# Side-chain substitutions in a minibinder against a Nudix hydrolase

The target is a Nudix hydrolase domain-containing protein from Bacillales. The site lies mostly on its β-strands and adjoining loops, where aromatic rings sit among charged side chains.

Target sequence: MHPRTNVLGIVTRNKDILVEEKFGKHSKGTGPFYRPIGGTIELGEHSRETLVREFYEELGVEITIKSHITCLENIFKVDENIGHEITQIYLVEFIDSNLYELSRFNVIEGEEISFAKWVPIADFELGKRILYPDGITDLLKDIT

The starting minibinder, 90 residues long: MKTRRERLREERERQAREALAIARKYKRLVEEGKAKSEGQALASGNLGDYSIHYTREGVYVYHDDEPDNFKLVPYENFEAVLQELLRALQ

Modelled complex:
């Protein structure tokens, strides 16, 4: 059992952030919760390479990485299970500017199908919606 | 020549057909014991401003403005619920 190493890409549109909407048990309850697009860093990949690959695999889109924001570490519990994540956070932009006009993106993760959408950053700041990992919402103030 | 209202109705009908197809797939996977996720949605989608999450225990549905007011719908009842939502969106 090891900490999981992840990478996430922050994409913004005005005061909105692109997030995947998930549903289930999480450390703060049961219900909908949100995460930026990204995934697990594979052995032999730099996190920047993983992020480009994940956006292409999940959304079918190309990105430019603008900057590295930080690395977050999170230790949490869901029921009896301990979660431990080390997450590289990047600011990214779509290469195709037309993508900023879409309200929803189909997300494909292997056999699973879900979606991503633009959510006002204020919804996370006010606690109306829950954004993971912990600590990321505070970073959004510095980007906008 | 289709109006904006006609295009919206057709998109909602397409979303409902897609939602039902996803539900049938994941109902089968759950019944066969092939649903691996525990406590997490296996798939997700939408119908208009309603979000839909397919899980091992059934289908969770809520309006995007009220994410805390979600309802658990058994797979066998989901088609009827979809039709009710589709009518409400007309």
């Amino acid at each position: 059992m090891h900490p999981r190493t992840n990478v996430l890409g922050i994409v913004t549109r005005n005061k909105d952030i692109l997030v995947e909407e998930k549903f289930g048990k999480h450390s703060k309850g049961t219900g909908p919760f949100y995460r930026p697009i990204g995934g697990t860093i594979e052995l032999g990949e730099h996190s920047r390479e993983t992020l480009v690959r994940e956006f292409y695999e999940e959304l079918g889109v190309e990105i430019t990485i603008k900057s590295h924001i930080t690395c977050l570490e999170n230790i949490f519990k869901v029921d009896e299970n301990i979660g431990h994540e080390i997450t590289q956070i990047y600011l990214v932009e779509f290469i195709d500017s037309n993508l900023y006009e879409l309200s929803r993106f189909n997300v494909i993760e292997g056999e699973e199908i879900s979606f991503a959408k633009w959510v006002p950053i204020a919804d996370f700041e006010l606690g109306k919606r829950i954004l993971y990992p912990d600590g990321i919402t505070d970073l959004l103030k510095d980007i906008t | 020549m289709k109006t904006r209202r006609e295009r919206l109705r057709e998109e909602r009908e397409r979303q409902a057909r897609e939602a039902l197809a996803i539900a049938r797939k994941y109902k089968r996977l759950v019944e066969e014991g092939k649903a691996k996720s525990e406590g997490q949605a296996l798939a997700s989608g939408n119908l208009g401003d309603y979000s839909i999450h397919y899980t091992r225990e059934g289908v969770y549905v809520y309006h995007d403005d009220e994410p805390d007011n979600f309802k658990l719908v058994p797979y066998e009842n989901f088609e009827a619920v979809l039709q009710e939502l589709l009518r409400a969106l007309q």

The binder meets the target with its own strands and loops and part of its first helix. Every structure and outcome here is a computer's prediction of that meeting, not a laboratory measurement. Each step makes one substitution in the parent sequence, meaning the best design so far.

## E18L

Is the binder predicted to be worse after E18L than the starting design is? No, it binds about the same in the model.

Position 18 lies in the binder's first helix, and neither glutamate nor leucine makes lasting contact with the target. Trading a charge for a hydrocarbon probably matters little where there is no partner. Glu18 stays.

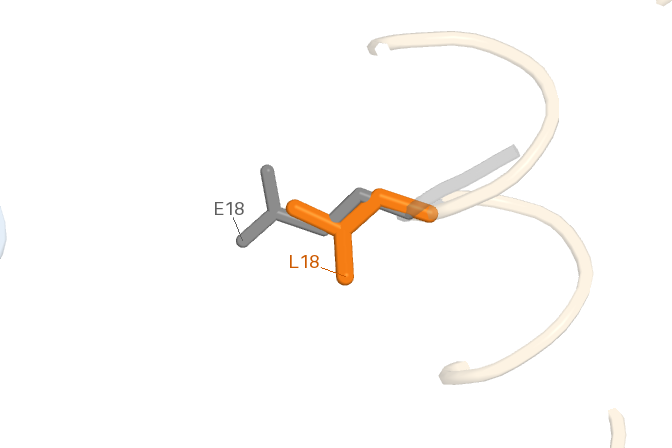
E18L, with the old side chain gray and the new one orange; target residues are blue in the close-ups, but none is near enough to appear here. Throughout, dashed lines are the polar contacts of just the one model drawn; the text counts only contacts that most of the models share.

## Y60R

Would Y60R make the predicted binding worse or better? Worse.

Tyr60, on the binder's third strand, rests against the target's Phe23. Arginine reaches that ring too, but a flexible, charged chain is probably a poorer partner for it than another ring. Nearby, the binder's Gly39 loses its backbone hydrogen bond to the target's Lys25, while the binder's Gln40 gains contact with Gly24. We keep Tyr60.

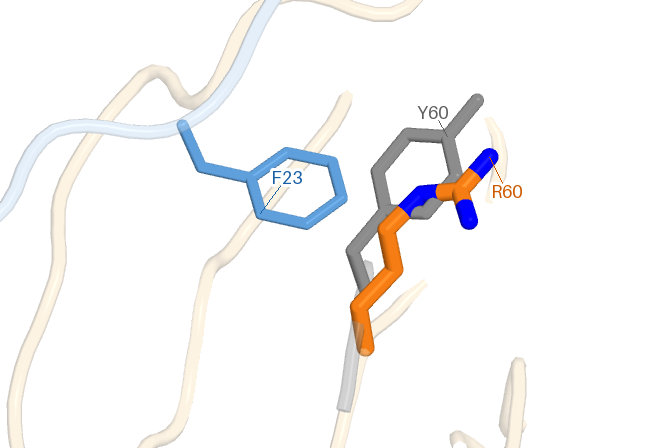
Y60R beside the target's Phe23.

## G45E

Can we expect the binder to attach better after G45E? No, about as before.

Gly45, in the binder's first strand, only grazes the target's Arg104 and Phe115. Glutamate might seem a natural partner for the arginine, but it forms no salt bridge and merely brushes Phe115. The binder's Asn46 and Tyr62 gain packing on Phe115 and Glu21 respectively, to no evident benefit. The substitution is set aside.

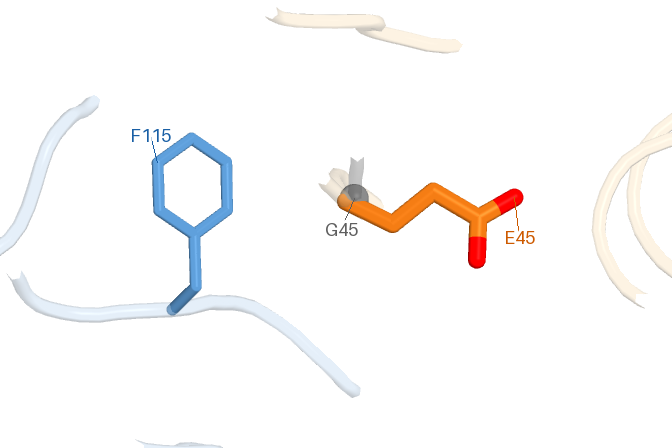
G45E near the target's Phe115.

## F70H

Is F70H likely to improve, impair or maintain binding? It is predicted to maintain it.

From a binder loop, Phe70 lies against the target's Phe23, Gly31 and Pro32. The smaller, more polar histidine holds on to Phe23 alone. That ring-to-ring contact may be the part that counts, with the rest dispensable. With nothing gained, Phe70 remains.

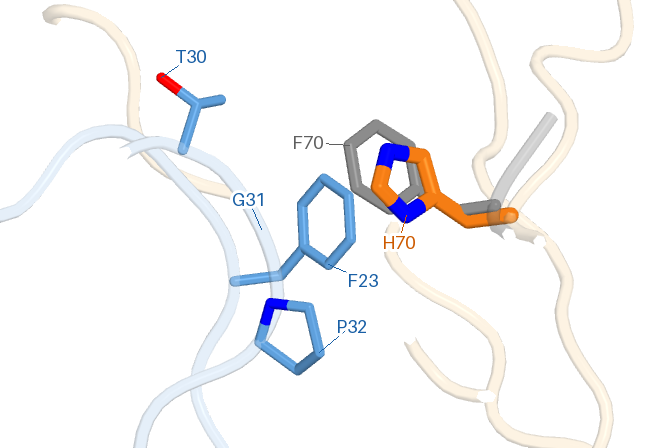
F70H with the target's Phe23, Thr30, Gly31 and Pro32.

## Y26K

Does Y26K leave a worse binder than the parent sequence? Yes, it is predicted to bind worse.

Tyr26 reaches from the binder's first helix to form a hydrogen bond with the backbone of the target's Glu111. Lysine offers a charge complementary to that glutamate, yet hardly meets it. A hydroxyl held in place by a rigid ring seems more useful here than a charge on a mobile chain. Tyr26 is retained.

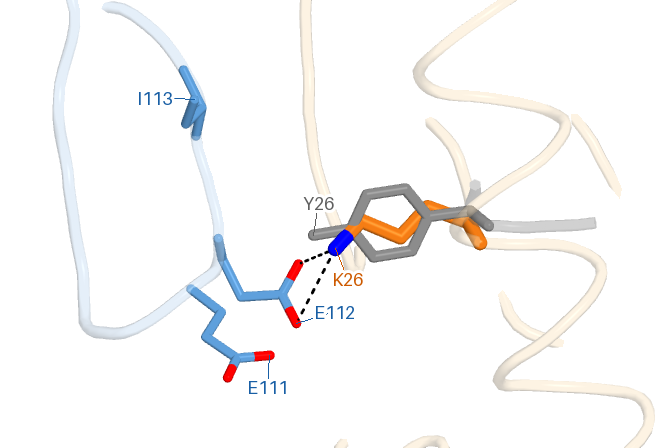
Y26K beside the target's Glu111, Glu112 and Ile113.

## P67I

Suppose we make P67I: is the modelled binding worse or better? Much better.

Pro67 sits in a binder loop, only just reaching the target's Pro32, Lys128 and Arg129. Isoleucine settles against Pro32 and Arg129. Why would a greasy residue suit an arginine? Much of arginine's length is hydrocarbon, so together with the proline ring it offers a surface to cover, and covering it plausibly explains the gain.

Around the target's Glu21, the binder's Tyr62 adds packing and its His53 gives up a hydrogen bond. P67I joins the parent sequence.

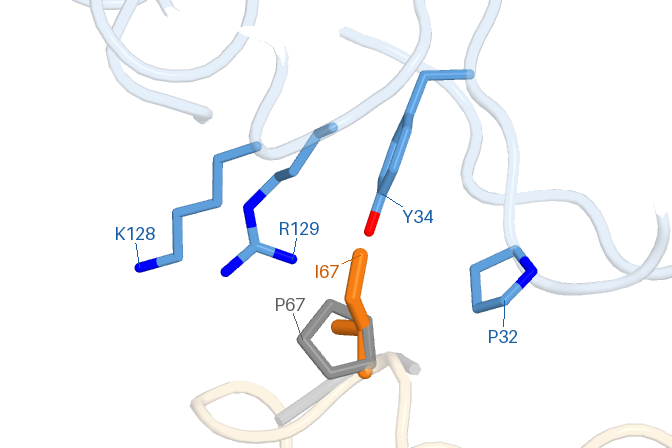
P67I among the target's Pro32, Tyr34, Lys128 and Arg129.

## Q40H

With Q40H, should the binder attach better than before? No, it is predicted to attach less well.

The binder's loop residue Gln40 forms a hydrogen bond to the backbone of the target's Lys25 and leans on Phe33. Histidine preserves the bond, but lies against Gly24 and Lys25 instead of Phe33. The bond alone is evidently not enough, and the shorter, stiffer side chain may fit less comfortably. Gln40 stays.

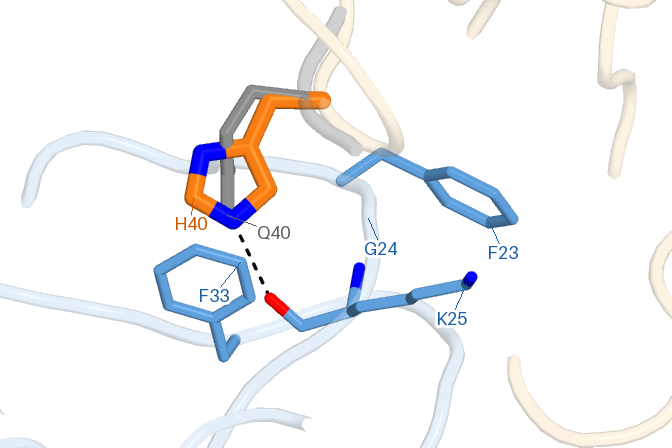
Q40H with the target's Phe23, Gly24, Lys25 and Phe33.

## Q40K

What is your estimate for Q40K: binding improved, impaired or maintained? Likely impaired.

Lysine has the length that histidine lacks, but makes neither the hydrogen bond nor the Phe33 contact, and only skims the target's Phe23, Gly24 and Lys25. Taken together, the two substitutions suggest that this spot suits glutamine's combination of reach and a neutral amide. The parent sequence is unchanged.

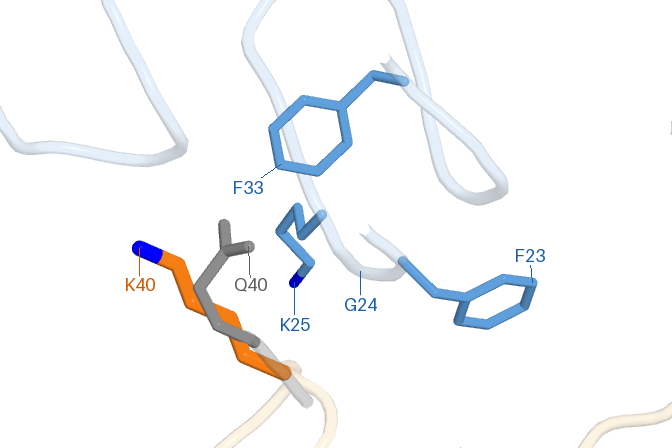
Q40K with the target's Phe23, Gly24, Lys25 and Phe33.

## I67A

Is the binder expected to be worse after I67A? Yes, the prediction is far worse.

Alanine's methyl group scarcely reaches the target's Pro32 and Arg129, which isoleucine covers. The binder's Ser51 and His53 gain hydrogen bonds to Arg104 and Glu21 respectively, and His53 leaves Lys22, but the new bonds do not make up the loss. The benefit of isoleucine therefore seems to come from its bulk, rather than simply from removing proline. We keep Ile67.

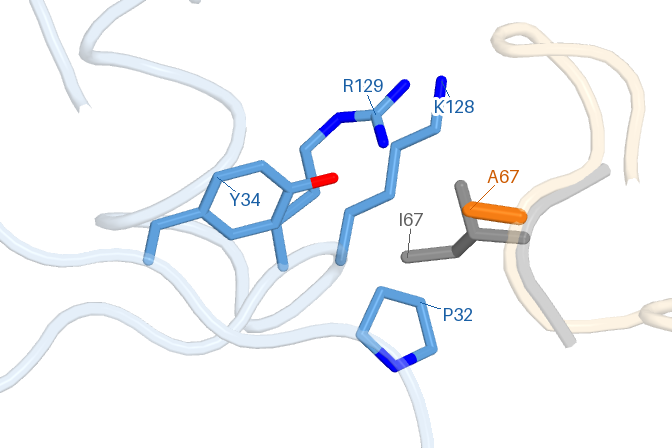
I67A among the target's Pro32, Tyr34, Lys128 and Arg129.

## I67W

Would I67W make the binder worse or better in the model? Neither.

Tryptophan covers the target's Pro32 and Arg129 as isoleucine does, and adds both packing on Lys128 and a hydrogen bond to its backbone. The binder's Ser51 and His53 rearrange much as they do with alanine, His53 also reaching Phe115. Once the patch is covered, extra size seems to be tolerated without being rewarded. Ile67 stays.

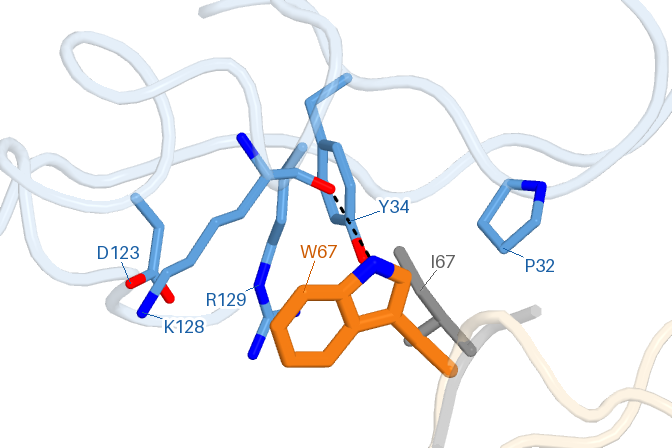
I67W among the target's Pro32, Tyr34, Asp123, Lys128 and Arg129.

## A41K

Does the binder attach better after A41K? No, it is predicted to attach far less well.

Ala41, in a binder loop, pairs its backbone with that of the target's Phe23. With lysine, the pairing disappears and the residue only brushes Glu112. The binder's Gly39 also loses its bond to Lys25, and its Gln40 leaves Phe33, although its Phe70 picks up Thr30.

How can a side chain break a backbone bond? Probably by not fitting where the chains lie so close, forcing the binder to shift. Ala41 is retained.

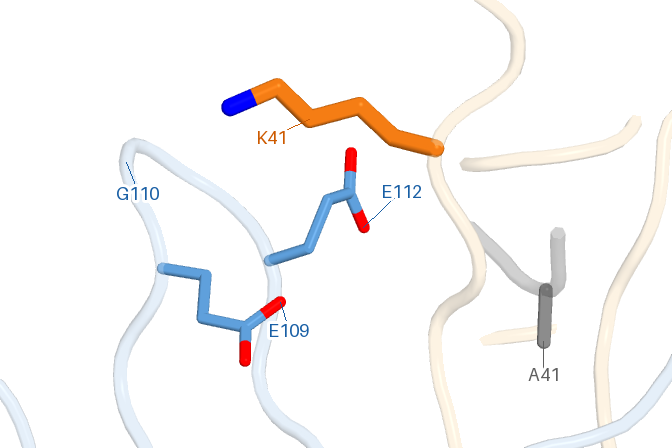
A41K near the target's Glu109, Gly110 and Glu112, with the old binder laid onto the new pose.

## G45V

Should G45V improve, impair or maintain binding? It is predicted to improve it.

Valine, like glycine, only grazes the target's Phe115, so its own contacts do not explain the gain. Next door, the binder's Asn46 packs on Phe115 and recovers the hydrogen bond to Arg104 that it has in the starting design.

Valine favors β-strand geometry, whereas glycine is very flexible, so the binder's first strand may be steadier. Glutamate, tried in the earlier parent sequence, favors strands less, which would fit its lack of effect. G45V is carried forward alongside P67I.

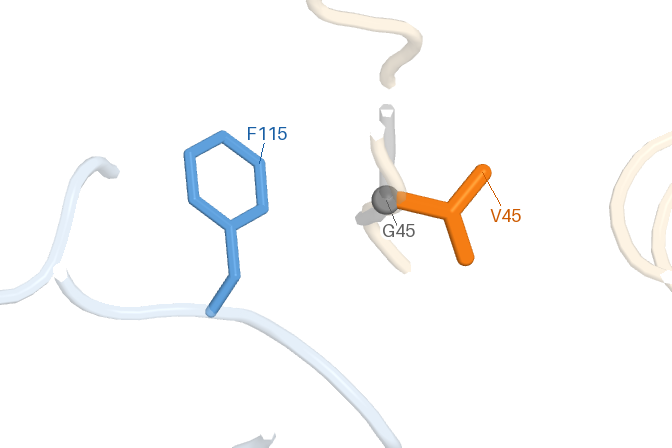
G45V near the target's Phe115.

## Y62E

Is this a worse binder after Y62E than the parent sequence is? Yes, far worse by prediction.

Tyr62, on the binder's third strand, forms a hydrogen bond with the target's Glu21 and lies against Glu21, Phe23 and Pro32. Glutamate gives up all of this and puts a negative charge beside Glu21, so lost packing and repulsion probably both contribute. Small adjustments elsewhere, including a bond from the binder's His53 to Glu21, do not compensate. Tyr62 stays.

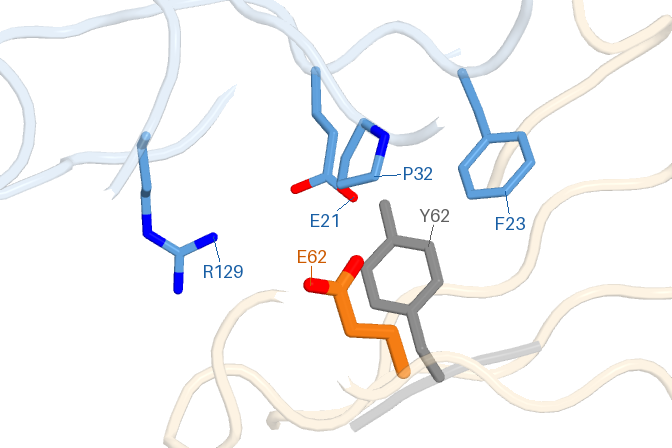
Y62E with the target's Glu21, Phe23, Pro32 and Arg129.

## Y62N

If we make Y62N instead, is the expected binding worse or better than the parent's? Worse.

Asparagine is neutral and can donate hydrogen bonds, but it is short and makes only glancing contact with the target's Glu21 and Pro32. The binder's His53 again bonds to Glu21 and leaves Lys22. The drop is smaller than with glutamate, suggesting that losing tyrosine's ring and hydroxyl is costly in itself and that a like charge adds to the cost. We keep Tyr62.

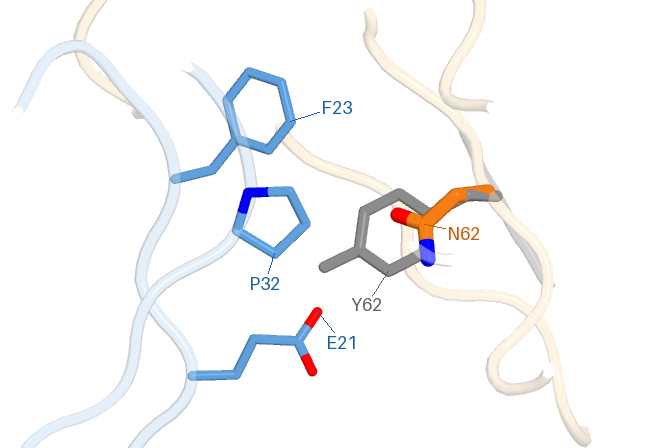
Y62N with the target's Glu21, Phe23 and Pro32.

## I22L

Will the binder attach better after I22L? No, the model has it about as before.

Ile22, in the binder's first helix, is just within reach of the target's Ile113, while leucine has no consistent contact. So faint a touch apparently contributes little, and the two residues are alike in size and chemistry. Ile22 remains.

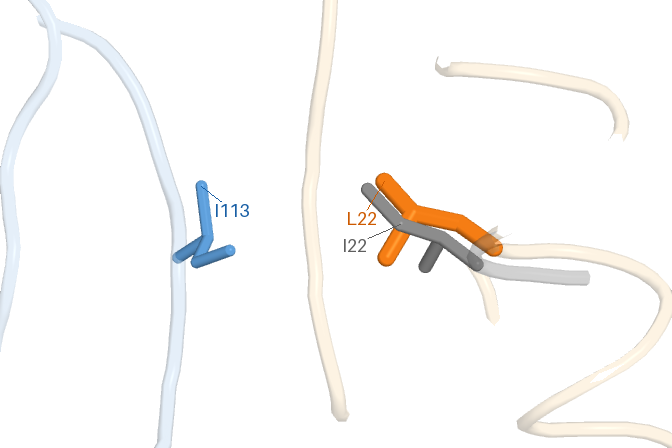
I22L near the target's Ile113.

## A35I

What would you estimate for A35I: improvement, impairment or no change? Predicted binding is likely maintained.

Neither alanine nor isoleucine at this binder loop position engages the target, so the added hydrophobic bulk has no target surface to cover. The binder's Gly39 loses its backbone bond to the target's Lys25 at no apparent cost, which suggests that this bond alone does not explain the declines with Y60R and A41K. Ala35 stays.

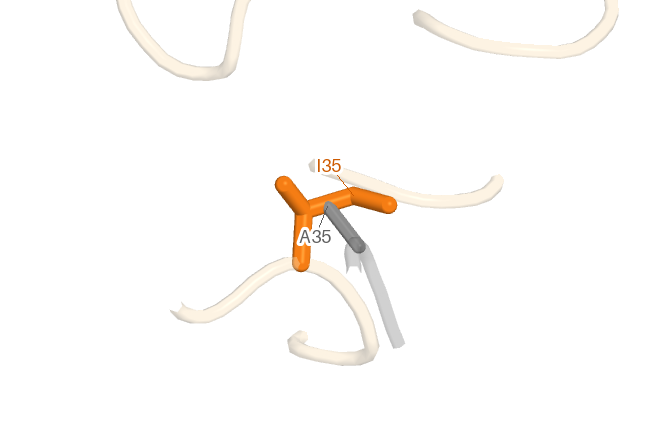
A35I, with no target residue close enough to be drawn.

## S44L

Does S44L give a worse binder than the parent sequence? Yes, it is computed to bind far worse.

Ser44, in the binder's first strand, pairs backbone to backbone with the target's Ile113 and nestles against Ser114 and Phe115. Leucine packs on Glu21 and Phe115, but the pairing is gone.

The disruption spreads: the binder's Gln40 loses its bond to Lys25, its Tyr62 its packing on Glu21, and its Asp64 a salt bridge to Lys117, while its Phe70 gains Thr30. As at position 41, a large side chain seems to wedge apart closely paired backbones. Ser44 is retained.

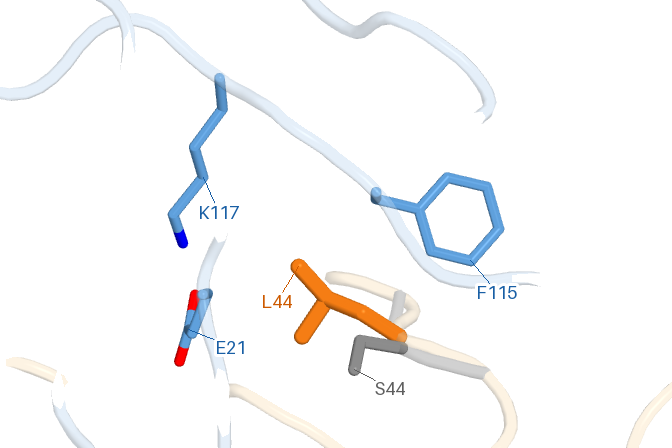
S44L with the target's Glu21, Phe115 and Lys117, the old binder laid onto the new pose.

## N46P

Would N46P make predicted binding worse or better? Neither worse nor better.

Asn46, in the binder's first strand, has a hydrogen bond to the target's Arg104 and rests on Arg104 and Phe115. Proline keeps the packing and drops the bond. That bond thus appears dispensable, which also makes it a doubtful explanation for the gain from G45V. Asn46 stays.

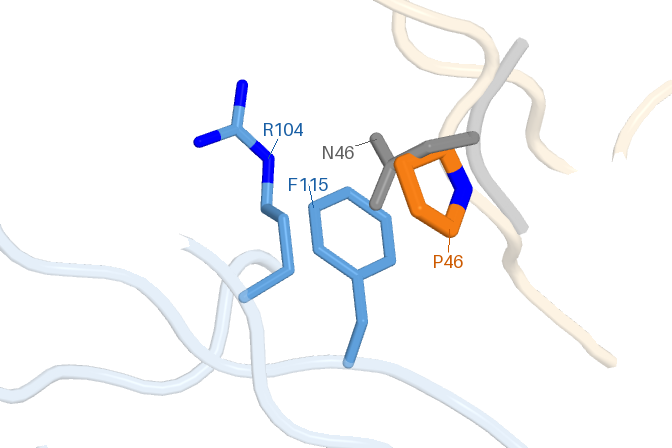
N46P beside the target's Arg104 and Phe115.

## What this target wants from a binder

The best design carries P67I and G45V. It is predicted to bind far better than the starting design, with a confidently modelled interface.

Final sequence: MKTRRERLREERERQAREALAIARKYKRLVEEGKAKSEGQALASVNLGDYSIHYTREGVYVYHDDEIDNFKLVPYENFEAVLQELLRALQ

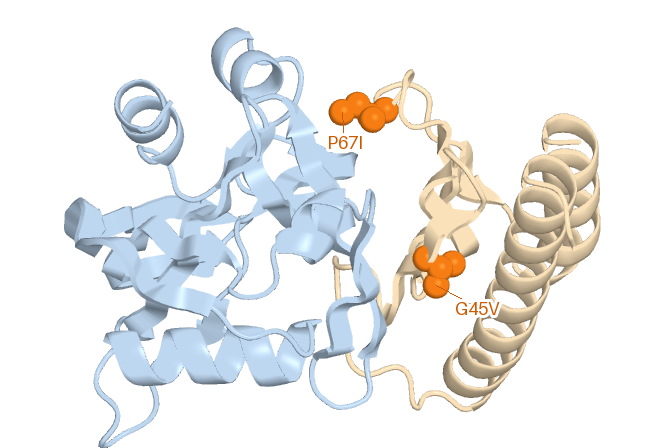
The whole final complex, with the target pale blue, the binder pale orange and the side chains that differ from the start as orange spheres.

The predictions favor small residues where the backbones pair: the binder's Ala41 against the target's Phe23, and its Ser44 against Ile113. Beside them, they favor strand-forming valine at binder position 45 and glutamine at 40, which reaches the backbone of the target's Lys25.

They also favor aromatic rings around the target's Phe23. The binder's Tyr60 supplies one, and its Tyr62 combines a ring with a hydroxyl for Glu21, while position 70 accepts phenylalanine or histidine. Tyrosine is preferred to lysine at binder position 26, near the target's Glu111. Position 67 calls for a substantial hydrophobic side chain by the target's Pro32 and Arg129, with isoleucine sufficient and tryptophan no better.

In the final model, the binder's Asp64 forms salt bridges with the target's Arg104, Lys117 and Arg129, and its Asp49 with Arg104, while its Ser51 and His53 meet Glu21. No step tests how much these contribute.

What the predictions disfavor is bulk at binder positions 41 and 44, an acid facing the target's Glu21 from position 62, too little side chain at 62 or 67, and a flexible positive charge at 26, 40 or 60. The hydrophobic substitutions at 18, 22 and 35, which have little or no contact with the target, bring no predicted gain.